# Mutating a minibinder against PilZ

Target, pilus assembly protein PilZ from Peribacillus deserti (possibly a single domain): MMKIGDTLTFEPKHSLQPEKYQAMVVEIQDNSLFIDYPVNLETRKTVFLLDGSQMKGSFVGKDNNVYLFDTEVIGRKLANIPMIQLQCPTNDDYIKIQRRQFVRIDAALDVAVHPLHFDFEPFIAVTLDISAGGLCLALPRGAFIPPSAPLMVWLALDMKSGEMQYLKIESKLVRINETATGTRHASIQFSGLTSSEKQYILRYCFERQLEMKKKGL

Starting binder, 66 residues: DEEEAVRLIRKIERFARKRGRKKISSRFVLAVLAELLPAGPPEEELDDKIEEIIEEVEREEEEAEQ

Computed backbone of the complex, before any changes:
Amino acid sequence: MMKIGDTLTFEPKHSLQPEKYQAMVVEIQDNSLFIDYPVNLETRKTVFLLDGSQMKGSFVGKDNNVYLFDTEVIGRKLANIPMIQLQCPTNDDYIKIQRRQFVRIDAALDVAVHPLHFDFEPFIAVTLDISAGGLCLALPRGAFIPPSAPLMVWLALDMKSGEMQYLKIESKLVRINETATGTRHASIQFSGLTSSEKQYILRYCFERQLEMKKKGL
Amino acid sequence: DEEEAVRLIRKIERFARKRGRKKISSRFVLAVLAELLPAGPPEEELDDKIEEIIEEVEREEEEAEQ
Repeated sequence: MMKIGDTLTFEPKHSLQPEKYQAMVVEIQDNSLFIDYPVNLETRKTVFLLDGSQMKGSFVGKDNNVYLFDTEVIGRKLANIPMIQLQCPTNDDYIKIQRRQFVRIDAALDVAVHPLHFDFEPFIAVTLDISAGGLCLALPRGAFIPPSAPLMVWLALDMKSGEMQYLKIESKLVRINETATGTRHASIQFSGLTSSEKQYILRYCFERQLEMKKKGL
Repeated sequence: DEEEAVRLIRKIERFARKRGRKKISSRFVLAVLAELLPAGPPEEELDDKIEEIIEEVEREEEEAEQ
């Protein structure tokens, strides 16, 4: 389940402000879990945890699910690096949360984005990734999407058969992120896939994933 | 709806082939759609508008290839 090298995320149980810490599993012995010194995810500064500190922990397992557990700081150990000893949960103590329903695949697909209510200029773009739940695209310069605007996305799928499959999908803007170079990326969620459309996208993602594995990508 | 979308895509492809276009890429088809929608012309004007937009897209492609 949990293994050496796993990244754990922690939240203190009794903090009024939600702070998230991250640390790596360094050693697992008997019923003891050892981590390196945790770092605050927002400030990037090392966090000092007092003995007896109670925390909620989580990690992503090999099955890509999130596992939640309670733990407590038991002590410290200085070996090759400074380590913090935590109470190790048993397998029955984990709460399993399914993190993602759909696999995301890196893919550069052509799309056209249209307003449903004529509140922005349509544009073409290229995706950065896709799943059956949505896609991320690079916004062209000058493109604008009003917040909360419903969208229609035309997606061109380059199927393994060589046939181009076009899908017309009602969608919603989730967020826009700006990269360091000033390029804007839009995360878009599909709102109403038909069963057929979902099958095309899932098939595309599966075939793409297999292709990447064969090429070592 | 989806049947109408497929008919529109196929019509764009047919008009492009009639103009002698050898490669009909997804980028080309979607560029035509972006200019044609969201409102779309009346049915009576659709064919003429598609042809006009295809000409414009092809002109822009030729300028980009310089």

The site consists mostly of target strands, offering aromatic W154, Y166 and H114, aliphatic A112 and I124, and acidic D110, with E121 and P122 in an adjoining loop. The binder meets it with helices 1 and 2. All structures and binding outcomes here come from computation, not experiment. Each round mutates the running best.

## 1. A5T/E13N/A39E

A5T/E13N/A39E on the binder: predicted binding falls far below the starting design. A5, in helix 1, sat against target W154, while E13 and A39 only grazed the target. Branched threonine may crowd W154, but the variant has no reliable modelled placement to check.

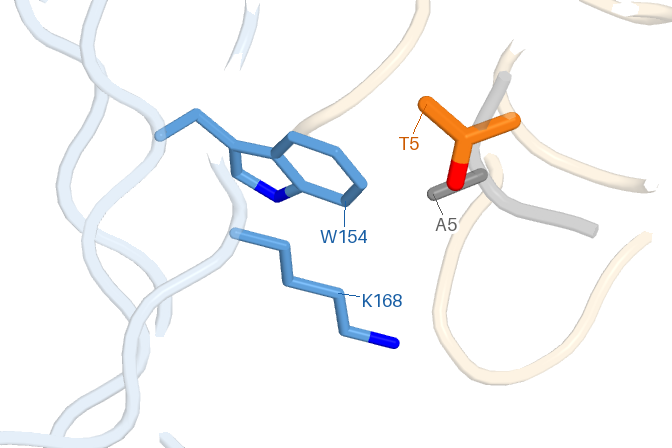
A5T near target W154 and K168, with the old side chain gray, the new one orange and target residues blue. Dashes in these pictures mark polar contacts in a single prediction; the text counts only contacts that most of the models share.

## 2. L30F/A34I

Computed against the running best, L30F/A34I is strongly positive for binding. In helix 2, F30 keeps leucine's contacts with target D110, V111, A112 and Y166, and reaches W154, L155 and A156 too. I34 rests on target P122, F123 and I124, where alanine made only glancing contact. Both probably fill spare room with nonpolar surface, and both carry forward.

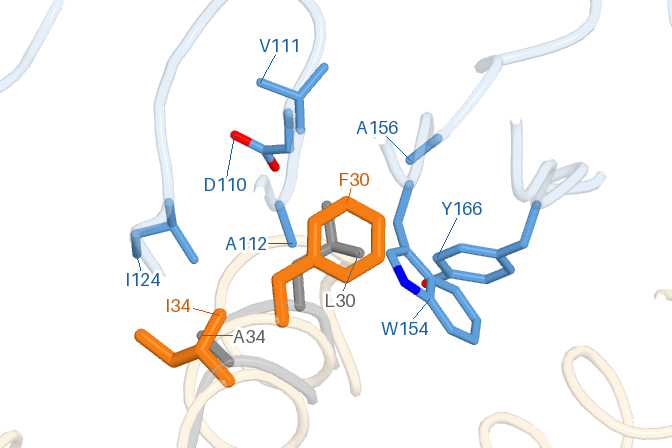
L30F/A34I among target D110, V111, A112, I124, W154, A156 and Y166.

## 3. V29A/L33F/L37F

The V29A/L33F/L37F variant is predicted to bind much worse. A29 nearly loses target Y166. F33 adds target H114 to its W154 contact, and F37 makes a backbone hydrogen bond with H114, but binder I9 leaves W154. The rings may displace helix 1.

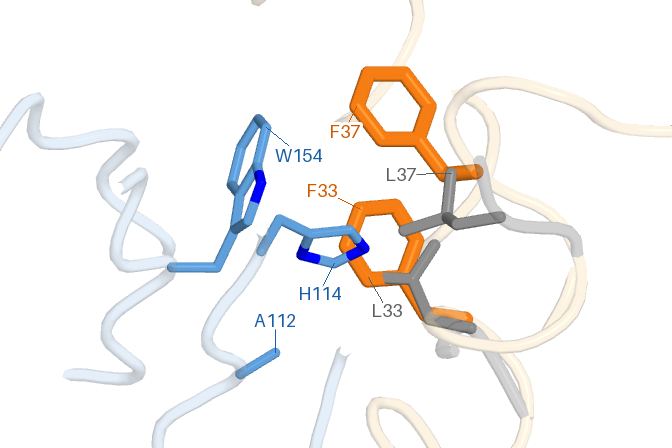
L33F/L37F near target A112, H114 and W154, with the old binder laid onto the new pose.

## 4. E2Q/I34Y/P38L

Introduced into the running best, E2Q/I34Y/P38L produces a large predicted loss in binding. Q2 removes a like-charge approach to target E197. Y34 hydrogen-bonds to target E121 but gives up F123 and I124, and L38 loses proline's contacts with target P115 and F118. The new polar bond apparently cannot repay the lost packing.

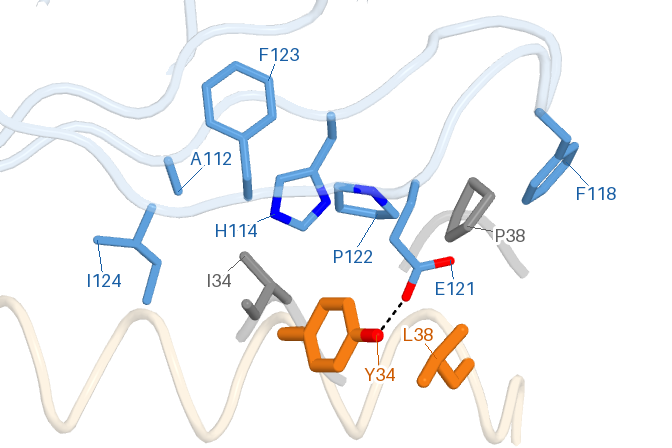
I34Y/P38L near target H114, F118, E121, P122, F123 and I124.

## 5. R10I/F30Y/I34W

R10I/F30Y/I34W is worth a look: it sharply impairs predicted binding, leaving no dependable model of the complex. R10 only brushed target Y166, but F30 and I34 were well seated. A hydroxyl in F30's largely nonpolar surroundings, or a bulky indole at 34, could be responsible.

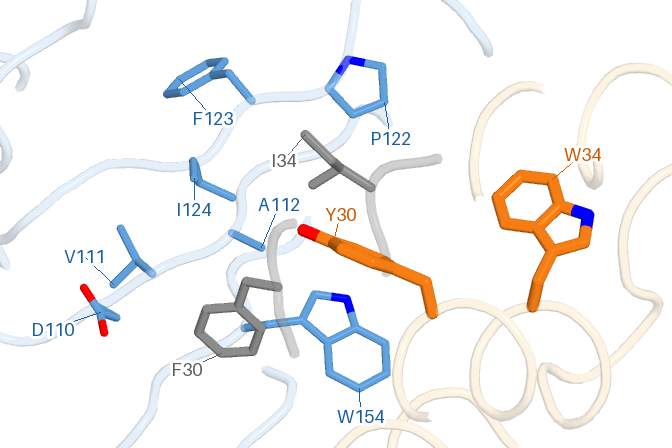
F30Y/I34W laid onto the earlier design's pose, near target A112, P122, I124 and W154.

## 6. E13I/R27N/L37Q

Were the binder to take on E13I/R27N/L37Q, the expected result would be a large loss of binding. E13 was peripheral, R27 lay along target I124 with a backbone hydrogen bond to D110, and L37 covered H114. Shortening R27 or making 37 polar may weaken that packing, though the variant's placement is too uncertain to tell.

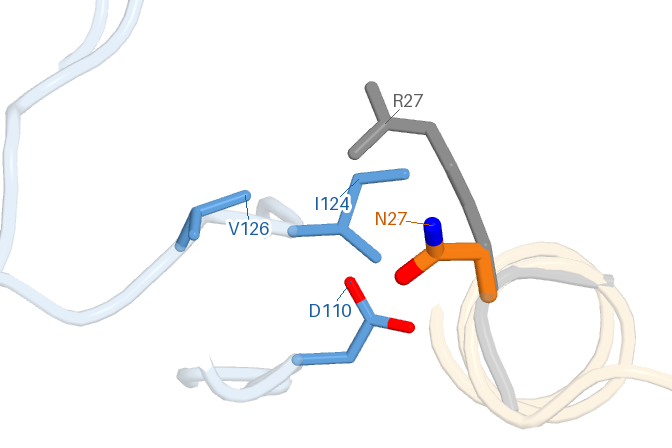
R27N laid onto the earlier design's pose, near target D110, I124 and V126.

## 7. S26A/F30Y

S26A/F30Y on the binder: predicted binding is far down, with no trustworthy docked structure. Alanine lacks the hydroxyl with which S26 can hydrogen-bond to target D110, while tyrosine may bury one at 30. F30Y has now appeared in two heavy losses, though never alone.

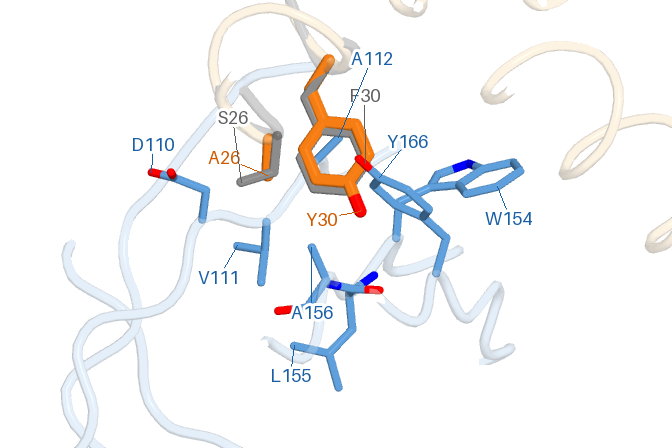
S26A/F30Y near target D110, A112, W154 and Y166.

## 8. I34W/P38L

Computed against the running best, I34W/P38L is strongly negative for binding, and the binder's placement is unresolved. I34 covered target P122 to I124, and P38 met P115 and F118. Tryptophan may be too large for isoleucine's space, but P38L also featured in round 4's loss.

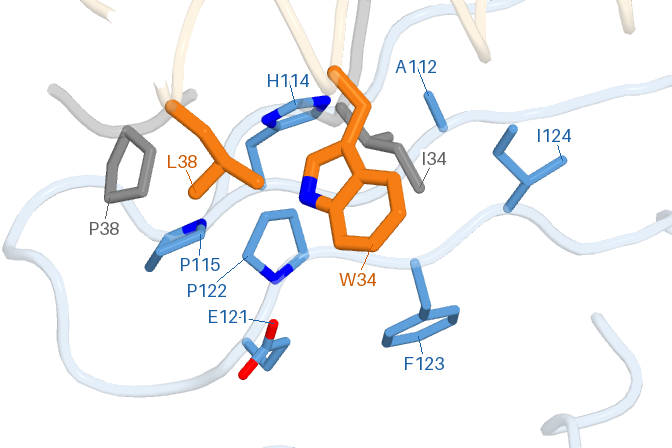
I34W/P38L near target H114, P115, P122, F123 and I124.

## 9. E35K/L37I/G40N

The E35K/L37I/G40N variant is predicted to bind better. I37 keeps target H114 and adds W154, although binder P38 and A39 let go of F118. Neither K35 nor the loop residue N40 steadily touches the target. Isoleucine's shape may suit these rings, but its effect is not isolated. All three carry forward.

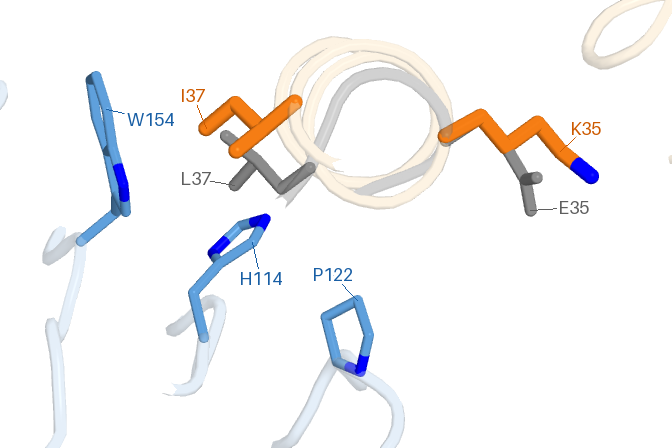
E35K/L37I with target H114, P122 and W154.

## 10. I9M/S25E/A31Y

Introduced into the running best, I9M/S25E/A31Y produces a predicted loss in binding. M9 retains target W154 and Y166, E25 has no lasting contact, and Y31 gains I124. Binder S26 leaves Y166 and P38 leaves P122, yet polar bonds form elsewhere, so the contacts offer no clear explanation.

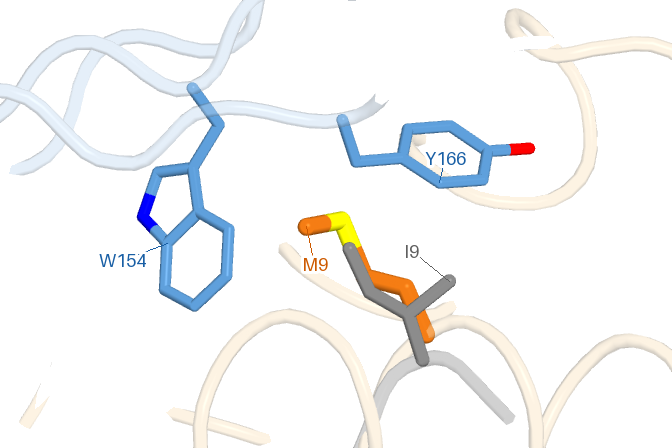
I9M beside target W154 and Y166.

## 11. E2T/S26H/I37T

E2T/S26H/I37T deserves a look because it greatly impairs predicted binding. T2 hydrogen-bonds to target E197, H26 to D158 and Y166, and T37 to H114. However, binder positions 26 and 27 lose their hydrogen bonds to D110, and T37 loses W154. The original bonds and packing seem more valuable than their replacements.

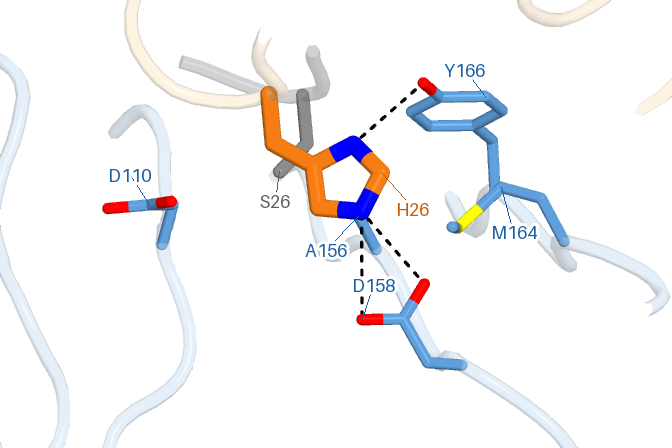
S26H among target D110, A156, D158, M164 and Y166.

## 12. I9R/A31V/P38A

Were the binder to take on I9R/A31V/P38A, predicted binding would drop steeply, with no well-defined complex. I9 lay against target W154 and Y166, A31 skimmed I124, and P38 touched P122. Placing a charge against the aromatic patch is a plausible cause.

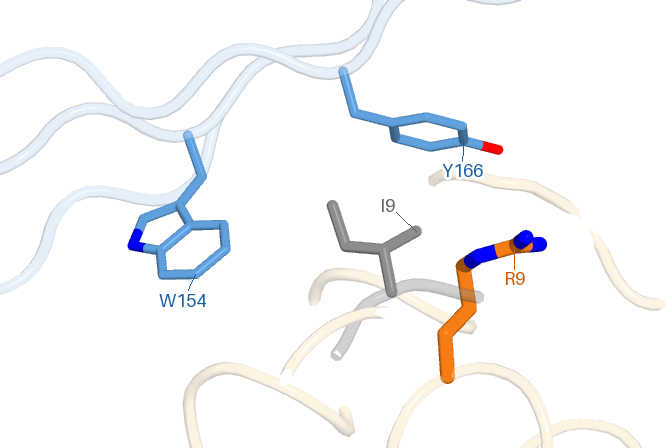
I9R beside target W154 and Y166.

## 13. E2L/L33W/I37A

E2L/L33W/I37A on the binder: predicted binding is far down. L2 trades the approach to target E197 for contact with K168. W33 keeps W154 and hydrogen-bonds to H114, but A37 loses W154 and scarcely reaches H114. A larger residue at 33 apparently cannot stand in for isoleucine at 37.

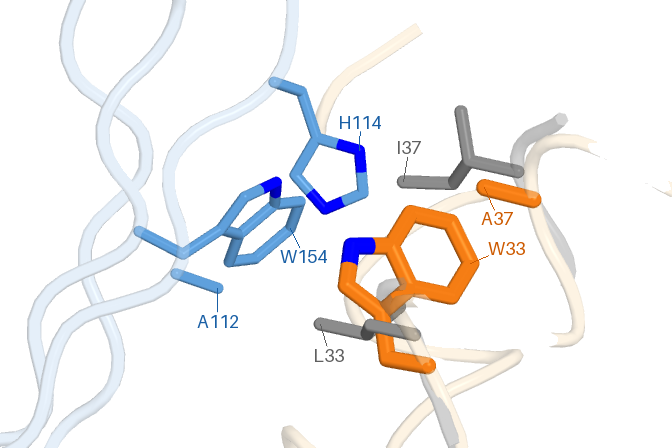
L33W/I37A near target A112, H114 and W154.

## 14. V6M/F15L/P38K

Computed against the running best, V6M/F15L/P38K is positive for binding. M6 reaches target Y166, which valine did not, while position 15 stays out of contact. K38 keeps target P122 and forms a salt bridge with E121. These additions plausibly outweigh binder I37's loss of W154. All three carry forward.

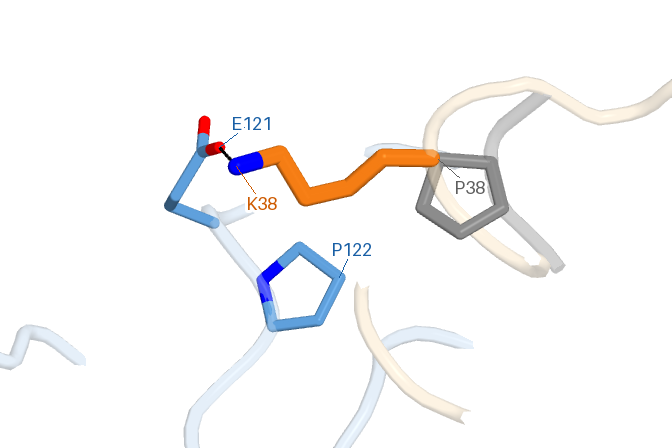
P38K beside target E121 and P122.

## 15. A31E/I34M

The A31E/I34M variant is predicted to bind much worse. E31 meets target I124, and M34 shifts toward A112, abandoning P122 and F123. The salt bridges from binder R27 to D110 and from K38 to E121 both disappear. Altered packing may move helix 2, and extra negative charge may disfavor these acidic partners.

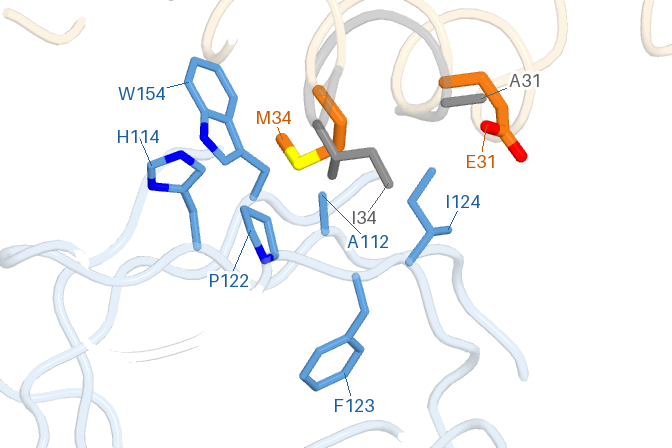
A31E/I34M near target A112, P122, F123 and I124.

## 16. I9V/D48A

Introduced into the running best, I9V/D48A leaves predicted binding about the same. V9 keeps target Y166 but loses W154, which binder L8 picks up, perhaps compensating. Position 48, in helix 3, makes no steady target contact either way. Neither mutation is kept.

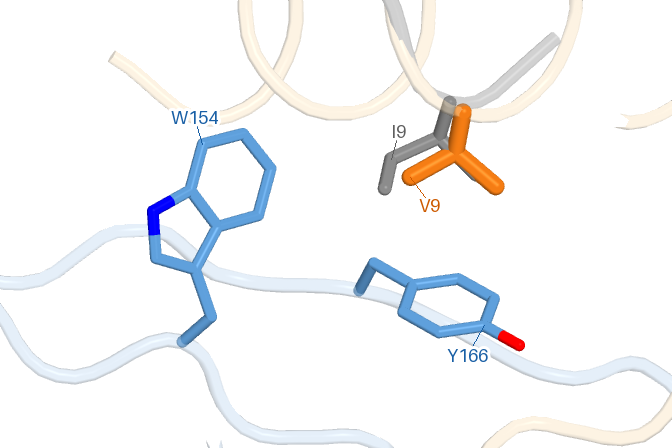
I9V beside target W154 and Y166.

## 17. L8W/V29L/L33F

L8W/V29L/L33F merits a look because it severely impairs predicted binding. W8 loses leucine's faint touch on target W154, while L29 and F33 keep Y166 and W154 respectively. Binder A5 leaves K168 and S26 leaves M164. The added bulk finds no new partners and may push the helices out of position.

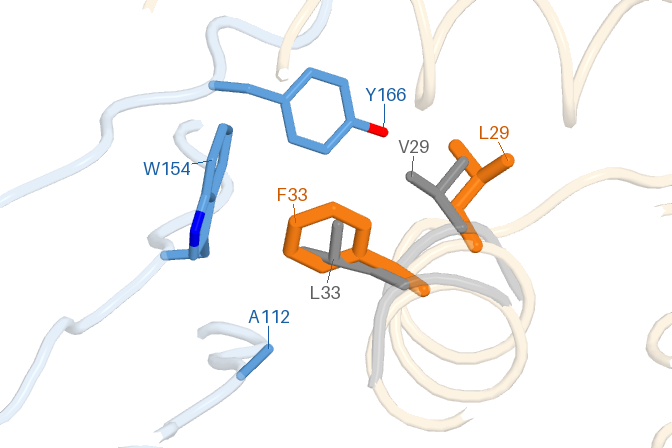
V29L/L33F near target A112, W154 and Y166.

## What PilZ wants from a binder

The overall best comes from round 14 and carries V6M/F15L/L30F/A34I/E35K/L37I/P38K/G40N. Its interface is modelled with confidence, and it is predicted to bind far better than the start.

Final sequence: DEEEAMRLIRKIERLARKRGRKKISSRFVFAVLIKLIKANPPEEELDDKIEEIIEEVEREEEEAEQ

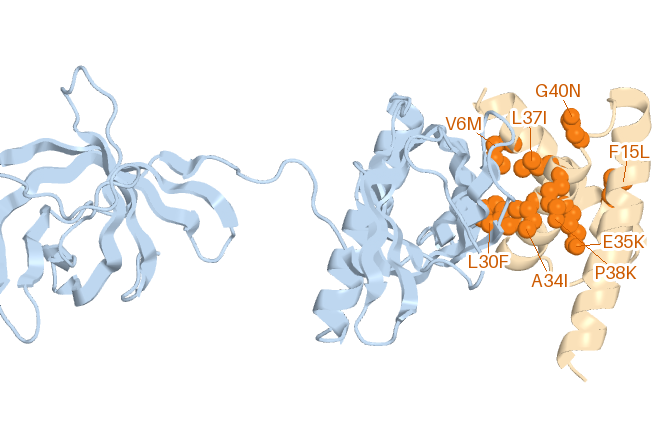
The final complex, with the target pale blue, the binder pale orange and side chains changed from the start as orange spheres.

The predictions favor a nonpolar core on binder helix 2: phenylalanine at 30 reaching target A112, W154 and Y166, isoleucine at 34 on P122 to I124, and isoleucine at 37 on H114. Binder A5, M6, I9, V29 and L33 cover the W154 and Y166 patch with small or medium nonpolar side chains, and valine appears tolerable at 9. Around this core, the models favor partners for the target's acids: binder S26 and R27 at D110, and K38 at E121.

They argue against aromatics at binder positions 33 and 34, tyrosine at 30, charge at 9, and small or polar residues at 37. Because mutations always came in groups, each preference is an inference. The recurring pattern is that new hydrogen bonds do not rescue predicted binding when established packing or the bonds to target D110 are lost.